# Nanobody replacements against bacterial UDP-N-acetylglucosamine kinase

A lysine, long and positively charged, sits in a helix of bacterial UDP-N-acetylglucosamine kinase, the target of this nanobody. Every structure and outcome below is computed, with nothing measured in a laboratory.

Target sequence: MPLIAGPKLTNFEDVHPDLRKEAIGLIADVLAKSKSSNRPRLIHLCGIPGAGKTRYAKQWISQNCDFVCVQFDTVMEQLSGYCRDRSELGLAKAFQKWELPARAIGYHLFQSLVENRRNILFDHSATSKSHIELIQNVKNMGYHTEMHYLSCSPDEAIRRVQQREKIIQRHTPEKLIHDRHNALPELLPVYESLVDLFVSVS

Starting nanobody: EVQLVESGGGLVQAGGSLRLFCAASGFTVSGEYMAWLRQAPGKRREWVALISDRGMKIYADSVKDRFTISRDNAKNTVSLQMNSLKPEDTAIYFCARLSDNEPSLWGQGTQVTVSS

Modelled complex:
């Protein structure tokens, strides 16, 4: 049973067969380099774009080497088709083509890690309400769940995103950042009650 | 014009039961994440229960096994069956439609009071 599903999500089975075969190989490599746990943990990050989640994730992993980090950009960067298209078409066009397949593969990776009882750091904003369902499913599989919330003003987030856009050639509209900032506080009560441990990170 | 209207609140003795209803207009509940939250005087708003767009039911630990969320697509309503009520369940109960990219839609709330 998939941990996350919906009519608006690209499913792994809808990914091109050759890409699915590559993804299965990449996931097998991740499993081979990681260990199962008798008391598996999920650390789910939370915050608007630009809140500092990726920096926090890197610091966490450096201090908690038994965790596997799931981040969709990292998944995309490991795909041979993305690497080729980045070289031939540039960063923006490659991202546009590969972001949805990478997301589908990323959720499939996440599901495989949960099924194999790995400790997971999920570098994701949690601004999608579908992750409420994802976290509940992971709890039902015996995981200890934590959410680490990175609060950030919209102005600071926009400034950080604009700096990043000069490097990664992706545009995040300011309106999107504001909209997610306004919606997130209404999701937080659900997450606070749902997870086993909720941590606000300054 | 979208609206949520709660009903069914009232006074009940501890150990009793109550059923809340949330009527939706201007949209269909079957495709939505619908939730119940509550707020006691002087406390933060607390999530109680949720039903996902695919029908998964999720509960706060404090109400698990006592409360049941349900959706009636024909009536376009969401309900909350509350059993084994405790004084700490006393609150204004709100129905909500959760969203990713805009503020949630809220009803006006219905008062539930559980006496000792």
């Amino acid at each position: 049973m998939p941990l996350i599903a919906g009519p608006k999500l690209t499913n792994f089975e809808d990914v091109h067969p050759d890409l699915r075969k590559e993804a299965i190989g990449l996931i097998a490599d991740v499993l081979a380099k990681s260990k199962s746990s008798n008391r598996p943990r999920l650390i789910h990050l939370c915050g608007i774009p630009g809140a500092g989640k990726t920096r926090y994730a890197k610091q966490w992993i450096s201090q908690n080497c038994d965790f596997v980090c799931v981040q969709f950009d990292t998944v995309m960067e490991q795909l041979s088709g993305y690497c080729r298209d980045r070289s031939e078409l540039g960063l923006a066009k490659a991202f546009q083509k590969w972001e949805l397949p990478a997301r589908a593969i990323g959720y499939h990776l996440f599901q495989s890690l949960v099924e194999n009882r790995r400790n997971i750091l999920f570098d994701h904003s949690a601004t999608s309400k579908s992750h409420i369902e994802l976290i509940q499913n992971v709890k039902n599989m015996g995981y200890h769940t934590e959410m680490h919330y990175l609060s950030c003003s919209p102005d600071e987030a926009i400034r950080r995103v604009q700096q990043r856009e000069k490097i990664i050639q992706r545009h995040t509209p300011e309106k999107l950042i504001h909209d997610r900032h306004n919606a997130l506080p209404e999701l937080l009560p659900v997450y606070e009650s749902l997870v086993d441990l909720f941590v606000s990170v300054s | 014009e979208v609206q949520l209207v709660e009903s069914g609140g009232g006074l009940v003795q501890a150990g009793g039961s109550l059923r809340l209803f949330c009527a939706a207009s201007g949209f269909t509940v079957s495709g939505e994440y619908m939730a119940w939250l509550r707020q006691a005087p002087g406390k933060r708003r607390e999530w109680v229960a949720l039903i996902s767009d695919r029908g998964m039911k999720i509960y706060a630990d404090s109400v698990k096994d006592r409360f049941t969320i349900s959706r009636d697509n024909a009536k376009n309503t969401v309900s909350l069956q509350m059993n084994s009520l405790k004084p700490e369940d006393t609150a204004i109960y709100f129905c909500a439609r959760l969203s990713d990219n805009e503020p949630s839609l809220w009803g006006q709330g219905t008062q539930v009071t559980v006496s000792s």

Numbering is sequential along each chain, not an antibody scheme. The lysine is target K129. Each variant is built from and compared with the parent sequence, the best design so far.

## L50R+M56I

In the binder's CDR2, L50 packs against target I132, and M56 against E133, Q136 and N137. How would L50R+M56I change the interaction?

It would greatly weaken it, the prediction says. No reliable pose emerges. Arginine may suit the nonpolar I132 poorly, but either replacement could be responsible.

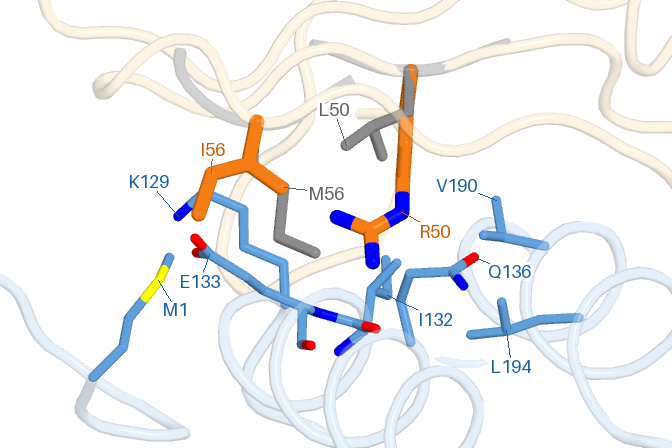
L50R+M56I overlaid on the parent's pose near target I132, E133 and Q136, with old side chains gray, new ones orange and target residues blue. These views use one predicted model apiece and draw its polar contacts as dashes; some don't hold up in repeat predictions, and the text doesn't count them.

## S99G

Binder S99, in CDR3, only grazes target K129 and A183. What does S99G do to affinity?

Predicted affinity increases, and this becomes the parent sequence. G99 hardly touches K129, but binder E32 gains a salt bridge to it and L98 a backbone hydrogen bond. Binder D100 loses its K129 salt bridge and hydrogen-bonds to target S128. Glycine probably lets the loop resettle around the lysine.

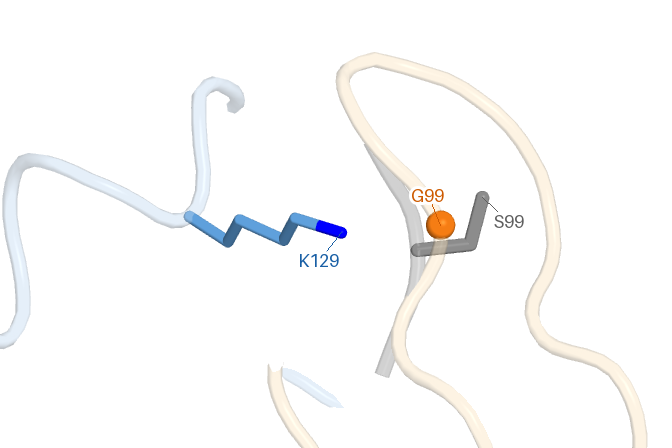
S99G beside target K129.

## S52T+D53F

In CDR2, binder S52 brushes target E133, and D53 holds a like charge near it. Is binding preserved with S52T+D53F?

It is preserved and improved in the prediction, and both replacements carry forward. T52 packs against and hydrogen-bonds to E133, while F53 rests on target G6 and P7. New contacts and relief of repulsion could both contribute.

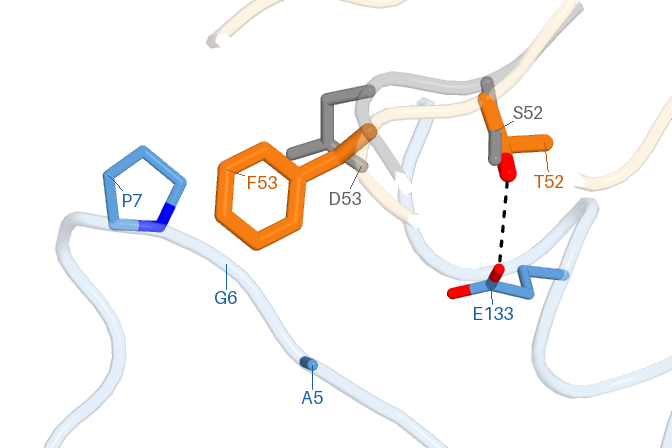
S52T+D53F with target A5, G6, P7 and E133.

## R54Y

Binder R54, in CDR2, salt-bridges to target E133, packs against it and A5, and hydrogen-bonds to the P2 backbone. How would R54Y alter the interaction?

It is expected to weaken it severely. No dependable pose remains, plausibly because tyrosine cannot supply the charge that pairs with E133.

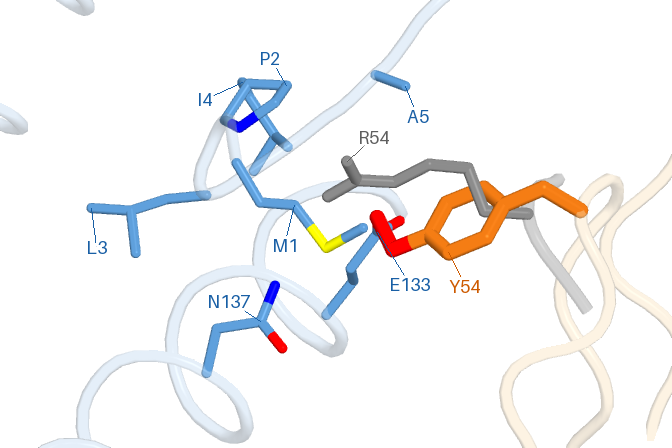
R54Y near target P2, A5 and E133.

## R54L+N101E

Binder R54 again has those contacts, while CDR3's N101 hydrogen-bonds to target T127 and S128 and packs against S128 and R180. How does R54L+N101E affect affinity?

Computed affinity falls sharply. L54 keeps the packing but neither polar link. E101 trades its hydrogen bonds for a salt bridge to R180. Both tested losses of arginine point to its charge, though N101E may share the blame here.

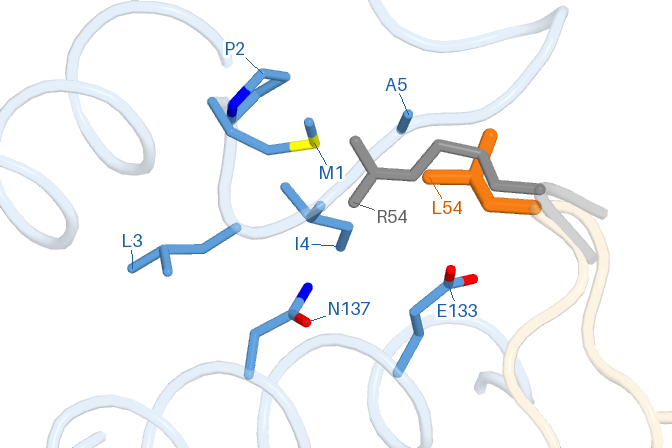
R54L near target P2, A5 and E133.

## Y33D+I58V

Binder Y33, in CDR1, packs against target K129 and S130. CDR2's I58 skims I132, Q136 and L194. Does binding survive Y33D+I58V?

Predicted binding is much reduced. D33 packs only against K129, and V58 makes little contact. Losing the ring's broad surface is a likely cause, though neither replacement is tested alone.

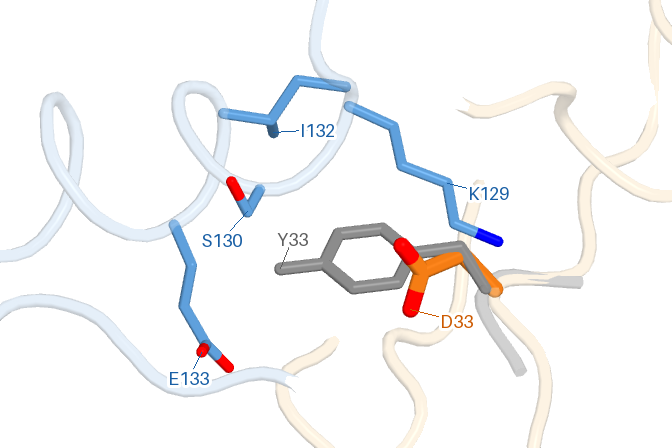
Y33D with target K129, S130, I132 and E133.

## G99S+D100S

Binder G99 grazes target K129. D100 packs against that lysine and hydrogen-bonds to its backbone and to S128. What would G99S+D100S do to the interaction?

The modelled interaction weakens. S100 keeps only the K129 backbone bond, binder E32 loses its salt bridge, and N101 loses two hydrogen bonds. Restoring S99 may undo the loop's earlier adjustment, but D100S could also contribute.

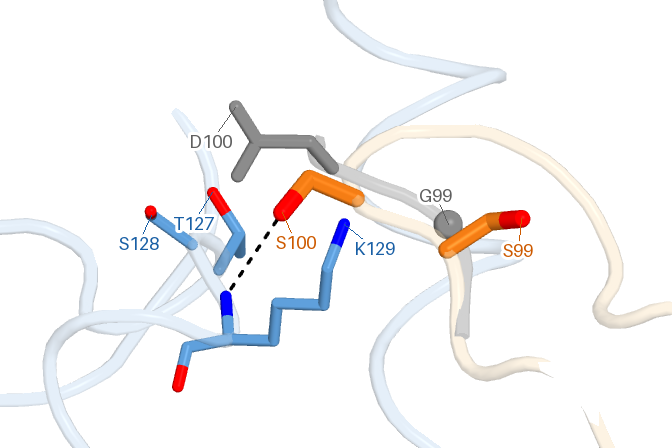
G99S+D100S with target T127, S128 and K129.

## D100S

Binder D100 has the same hold on target S128 and K129, and this time G99 stays. What is the effect of D100S alone?

Affinity is predicted to decrease. S100 retains the K129 contacts but not the S128 bond, and binder N101 also loses its grip on S128. Aspartate seems to support both residues' contacts there.

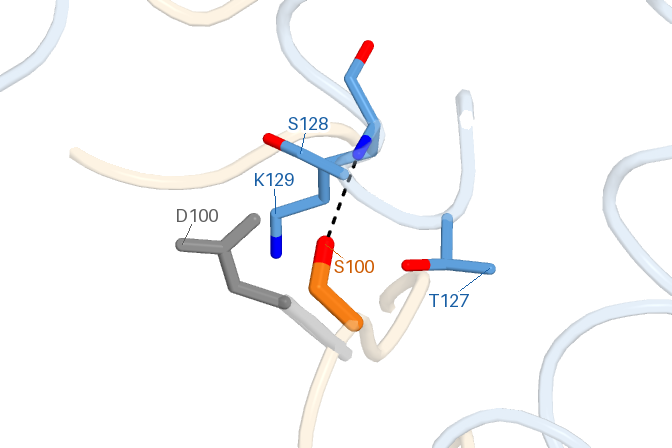
D100S with target T127, S128 and K129.

## T52Q

Binder T52 packs against and hydrogen-bonds to target E133. Is binding maintained with T52Q?

No, the prediction is for reduced binding. Q52 packs without the hydrogen bond. Binder Y33 gains one to E133, but R54 and M56 stop packing there. The longer side chain may crowd its neighbours.

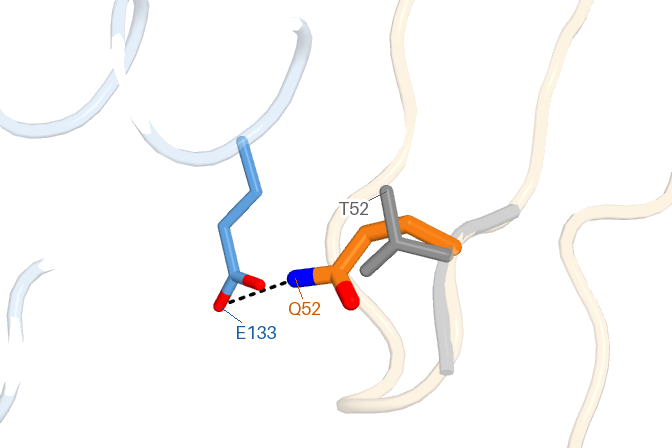
T52Q beside target E133.

## G99D

Binder G99 makes only glancing contact with target K129. How would G99D change the interaction?

It would weaken it greatly, as modelled. D99 forms no salt bridge with the lysine, and binder E32 and L98 lose their polar links to it. With serine also trailing glycine, this position appears to need room or flexibility.

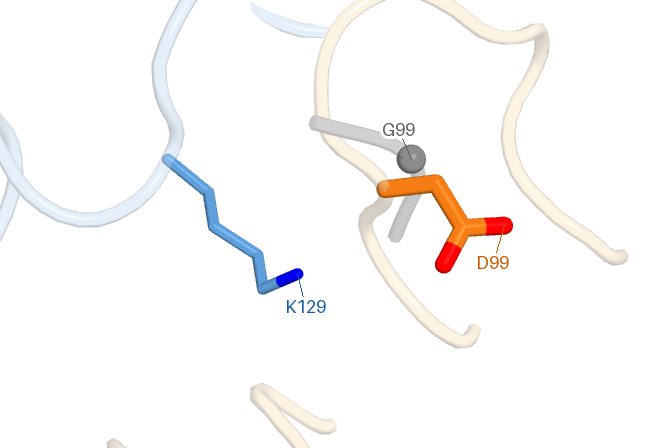
G99D beside target K129.

## L98I

Binder L98, in CDR3, packs against target K129 and hydrogen-bonds to it through its own backbone. What happens to affinity with L98I?

Expected affinity decreases. I98 keeps both contacts, so they do not explain the result. Binder D100 loses its K129 backbone bond, perhaps because branching near the main chain shifts the loop.

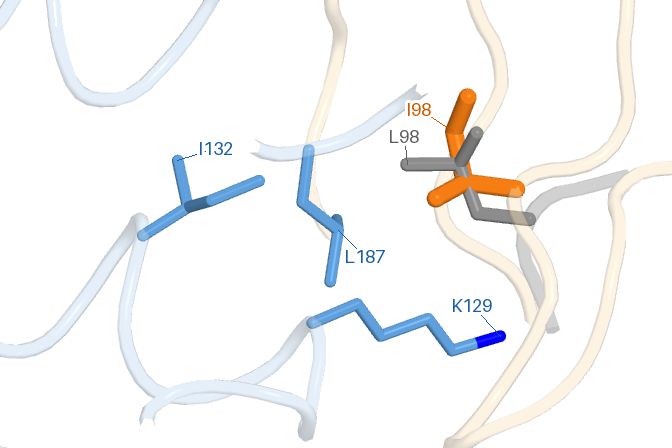
L98I with target K129, I132 and L187.

## F53I

Binder F53 lies against target G6 and P7. Is binding preserved with F53I?

Yes, it is essentially preserved in the prediction, and the parent sequence keeps F53. I53 scarcely reaches P7, so ring packing seems dispensable. The earlier gain may owe more to T52 or to removing the aspartate.

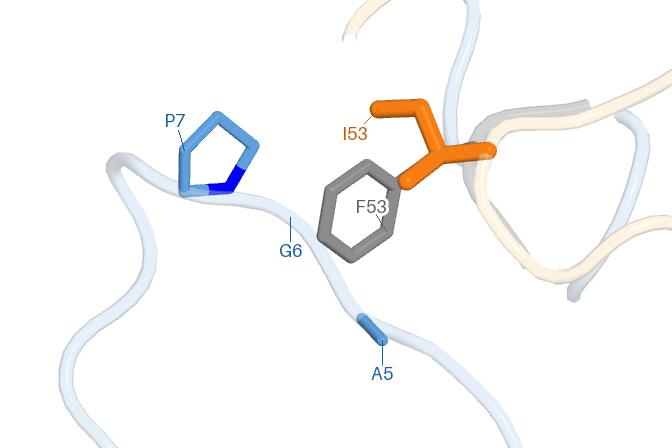
F53I with target A5, G6 and P7.

## L50D+S104D

Binder L50 packs against target I132 and V190, and CDR3's S104 hydrogen-bonds to E186. How would L50D+S104D affect the interaction?

The prediction is a drastic weakening. No credible pose is found. D50 would bring charge to a nonpolar patch, as R50 would, and D104 could repel E186. Their effects cannot be separated.

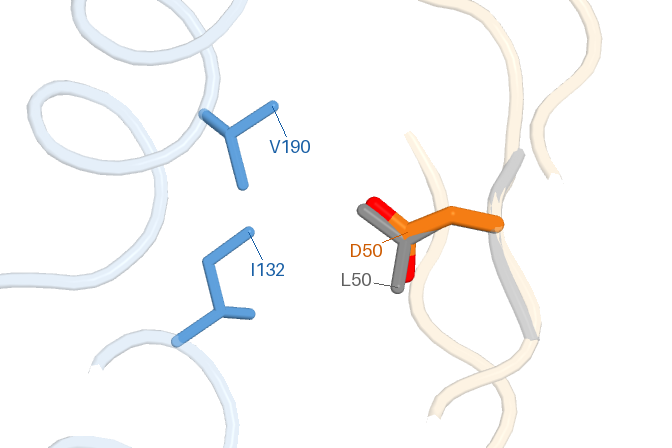
L50D overlaid on the parent's pose, with target I132 and V190.

## E32L

Binder E32, in CDR1, forms a salt bridge with target K129. What effect does E32L have on affinity?

Modelled affinity drops steeply. L32 finds no lasting contact, and binder D100 loses its bond to the K129 backbone. The charge pair probably helps position the lysine among its partners.

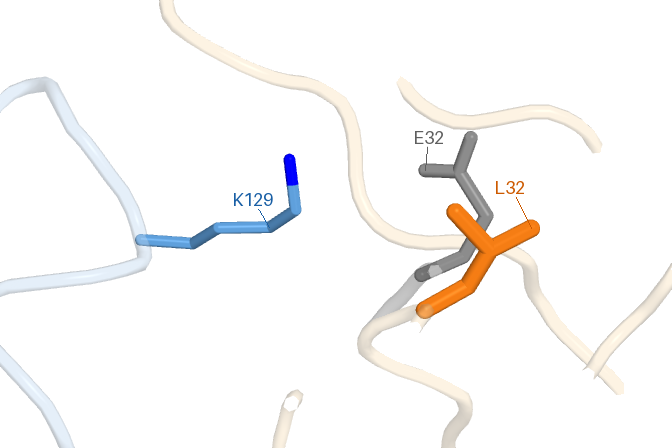
E32L beside target K129.

## I58Y

Binder I58 lightly touches target I132, Q136 and L194. Does binding hold up with I58Y?

No, predicted binding is far weaker. Y58 packs against Q136 and binder R44 and R45 gain salt bridges, but W47 leaves target P189, L50 leaves V190, and T52 loses its E133 bond. The bulky ring may push the binder out of register.

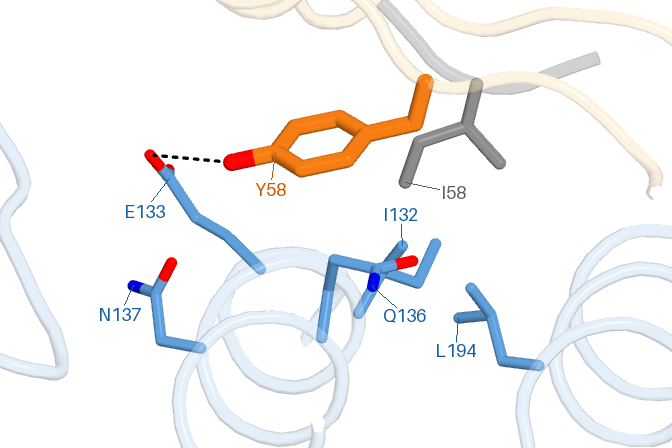
I58Y with target I132, Q136 and L194.

## L98R+N101T

Binder L98 contacts target K129, while N101 hydrogen-bonds to T127 and S128 and packs against R180. How would L98R+N101T change the interaction?

It is predicted to weaken it. R98 gains a salt bridge to target E186, but T101 only brushes D179 and R180, and binder E32 loses its salt bridge. The new charge pair apparently cannot offset these losses, whichever replacement causes them.

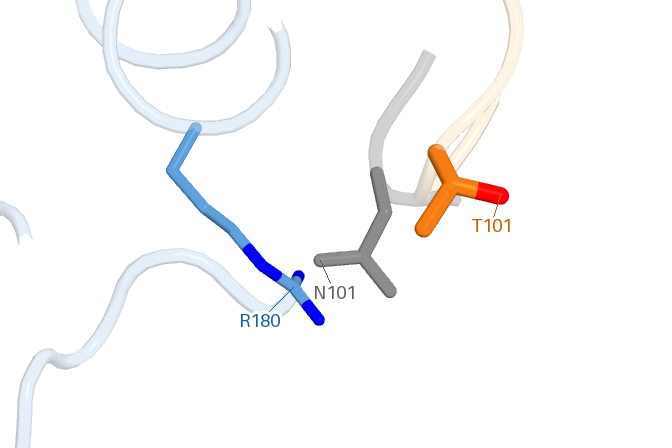
N101T near target R180, with the parent overlaid on the variant's pose.

## P103R

Binder P103, in CDR3, packs against target D179 and N182. What does P103R do to affinity?

Computed affinity increases, and the replacement is kept. R103 packs against N182 without a salt bridge. Binder N101 gains packing on target T127, while W106 loses a hydrogen bond to E186. These contacts offer no clear explanation, though removing proline may relax the loop.

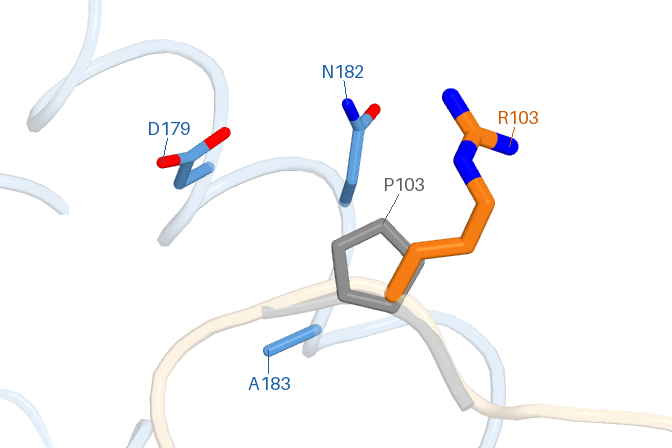
P103R with target D179, N182 and A183.

## What this target wants from a binder

The best design carries S52T+D53F+S99G+P103R. It is predicted to be far better than the start, and its modelled interface is confident.

Final sequence: EVQLVESGGGLVQAGGSLRLFCAASGFTVSGEYMAWLRQAPGKRREWVALITFRGMKIYADSVKDRFTISRDNAKNTVSLQMNSLKPEDTAIYFCARLGDNERSLWGQGTQVTVSS

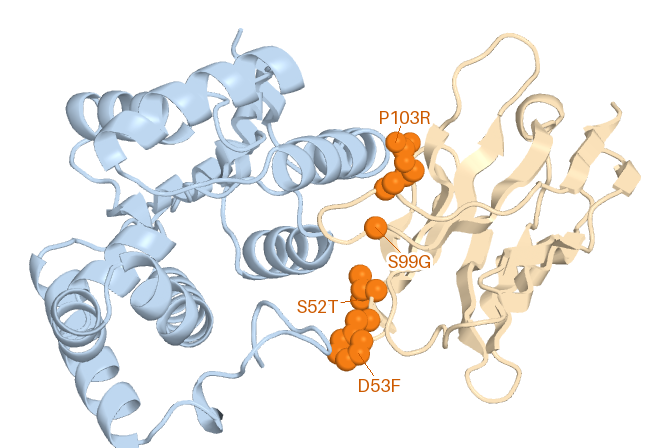
The final complex, with the target pale blue, the binder pale orange and side chains differing from the start as orange spheres.

The predictions favor surrounding target K129 with an acid at binder position 32, an aromatic ring at 33 and leucine at 98. Glycine at 99 appears to let this arrangement form, while binder D100 and N101 hydrogen-bond to the target's T127–K129 stretch.

At target E133, they favor arginine at binder position 54 and a compact hydrogen-bond donor, threonine, at 52. Position 53 accepts either phenylalanine or isoleucine. Binder W47 and L50 cover the nonpolar patch formed by target I132, P189 and V190, and S104 hydrogen-bonds to E186. Arginine is preferred to proline at binder position 103, for uncertain reasons.

The predictions disfavor removing the binder's charges at 32, 54 or 100, adding a side chain at 99, or enlarging 52 to glutamine or 58 to tyrosine. Charge at 50 and acids at 33 or 104 also look risky, though they appear only in paired replacements. Several variants gain a salt bridge and still fare worse, so a new contact is best judged alongside those it displaces.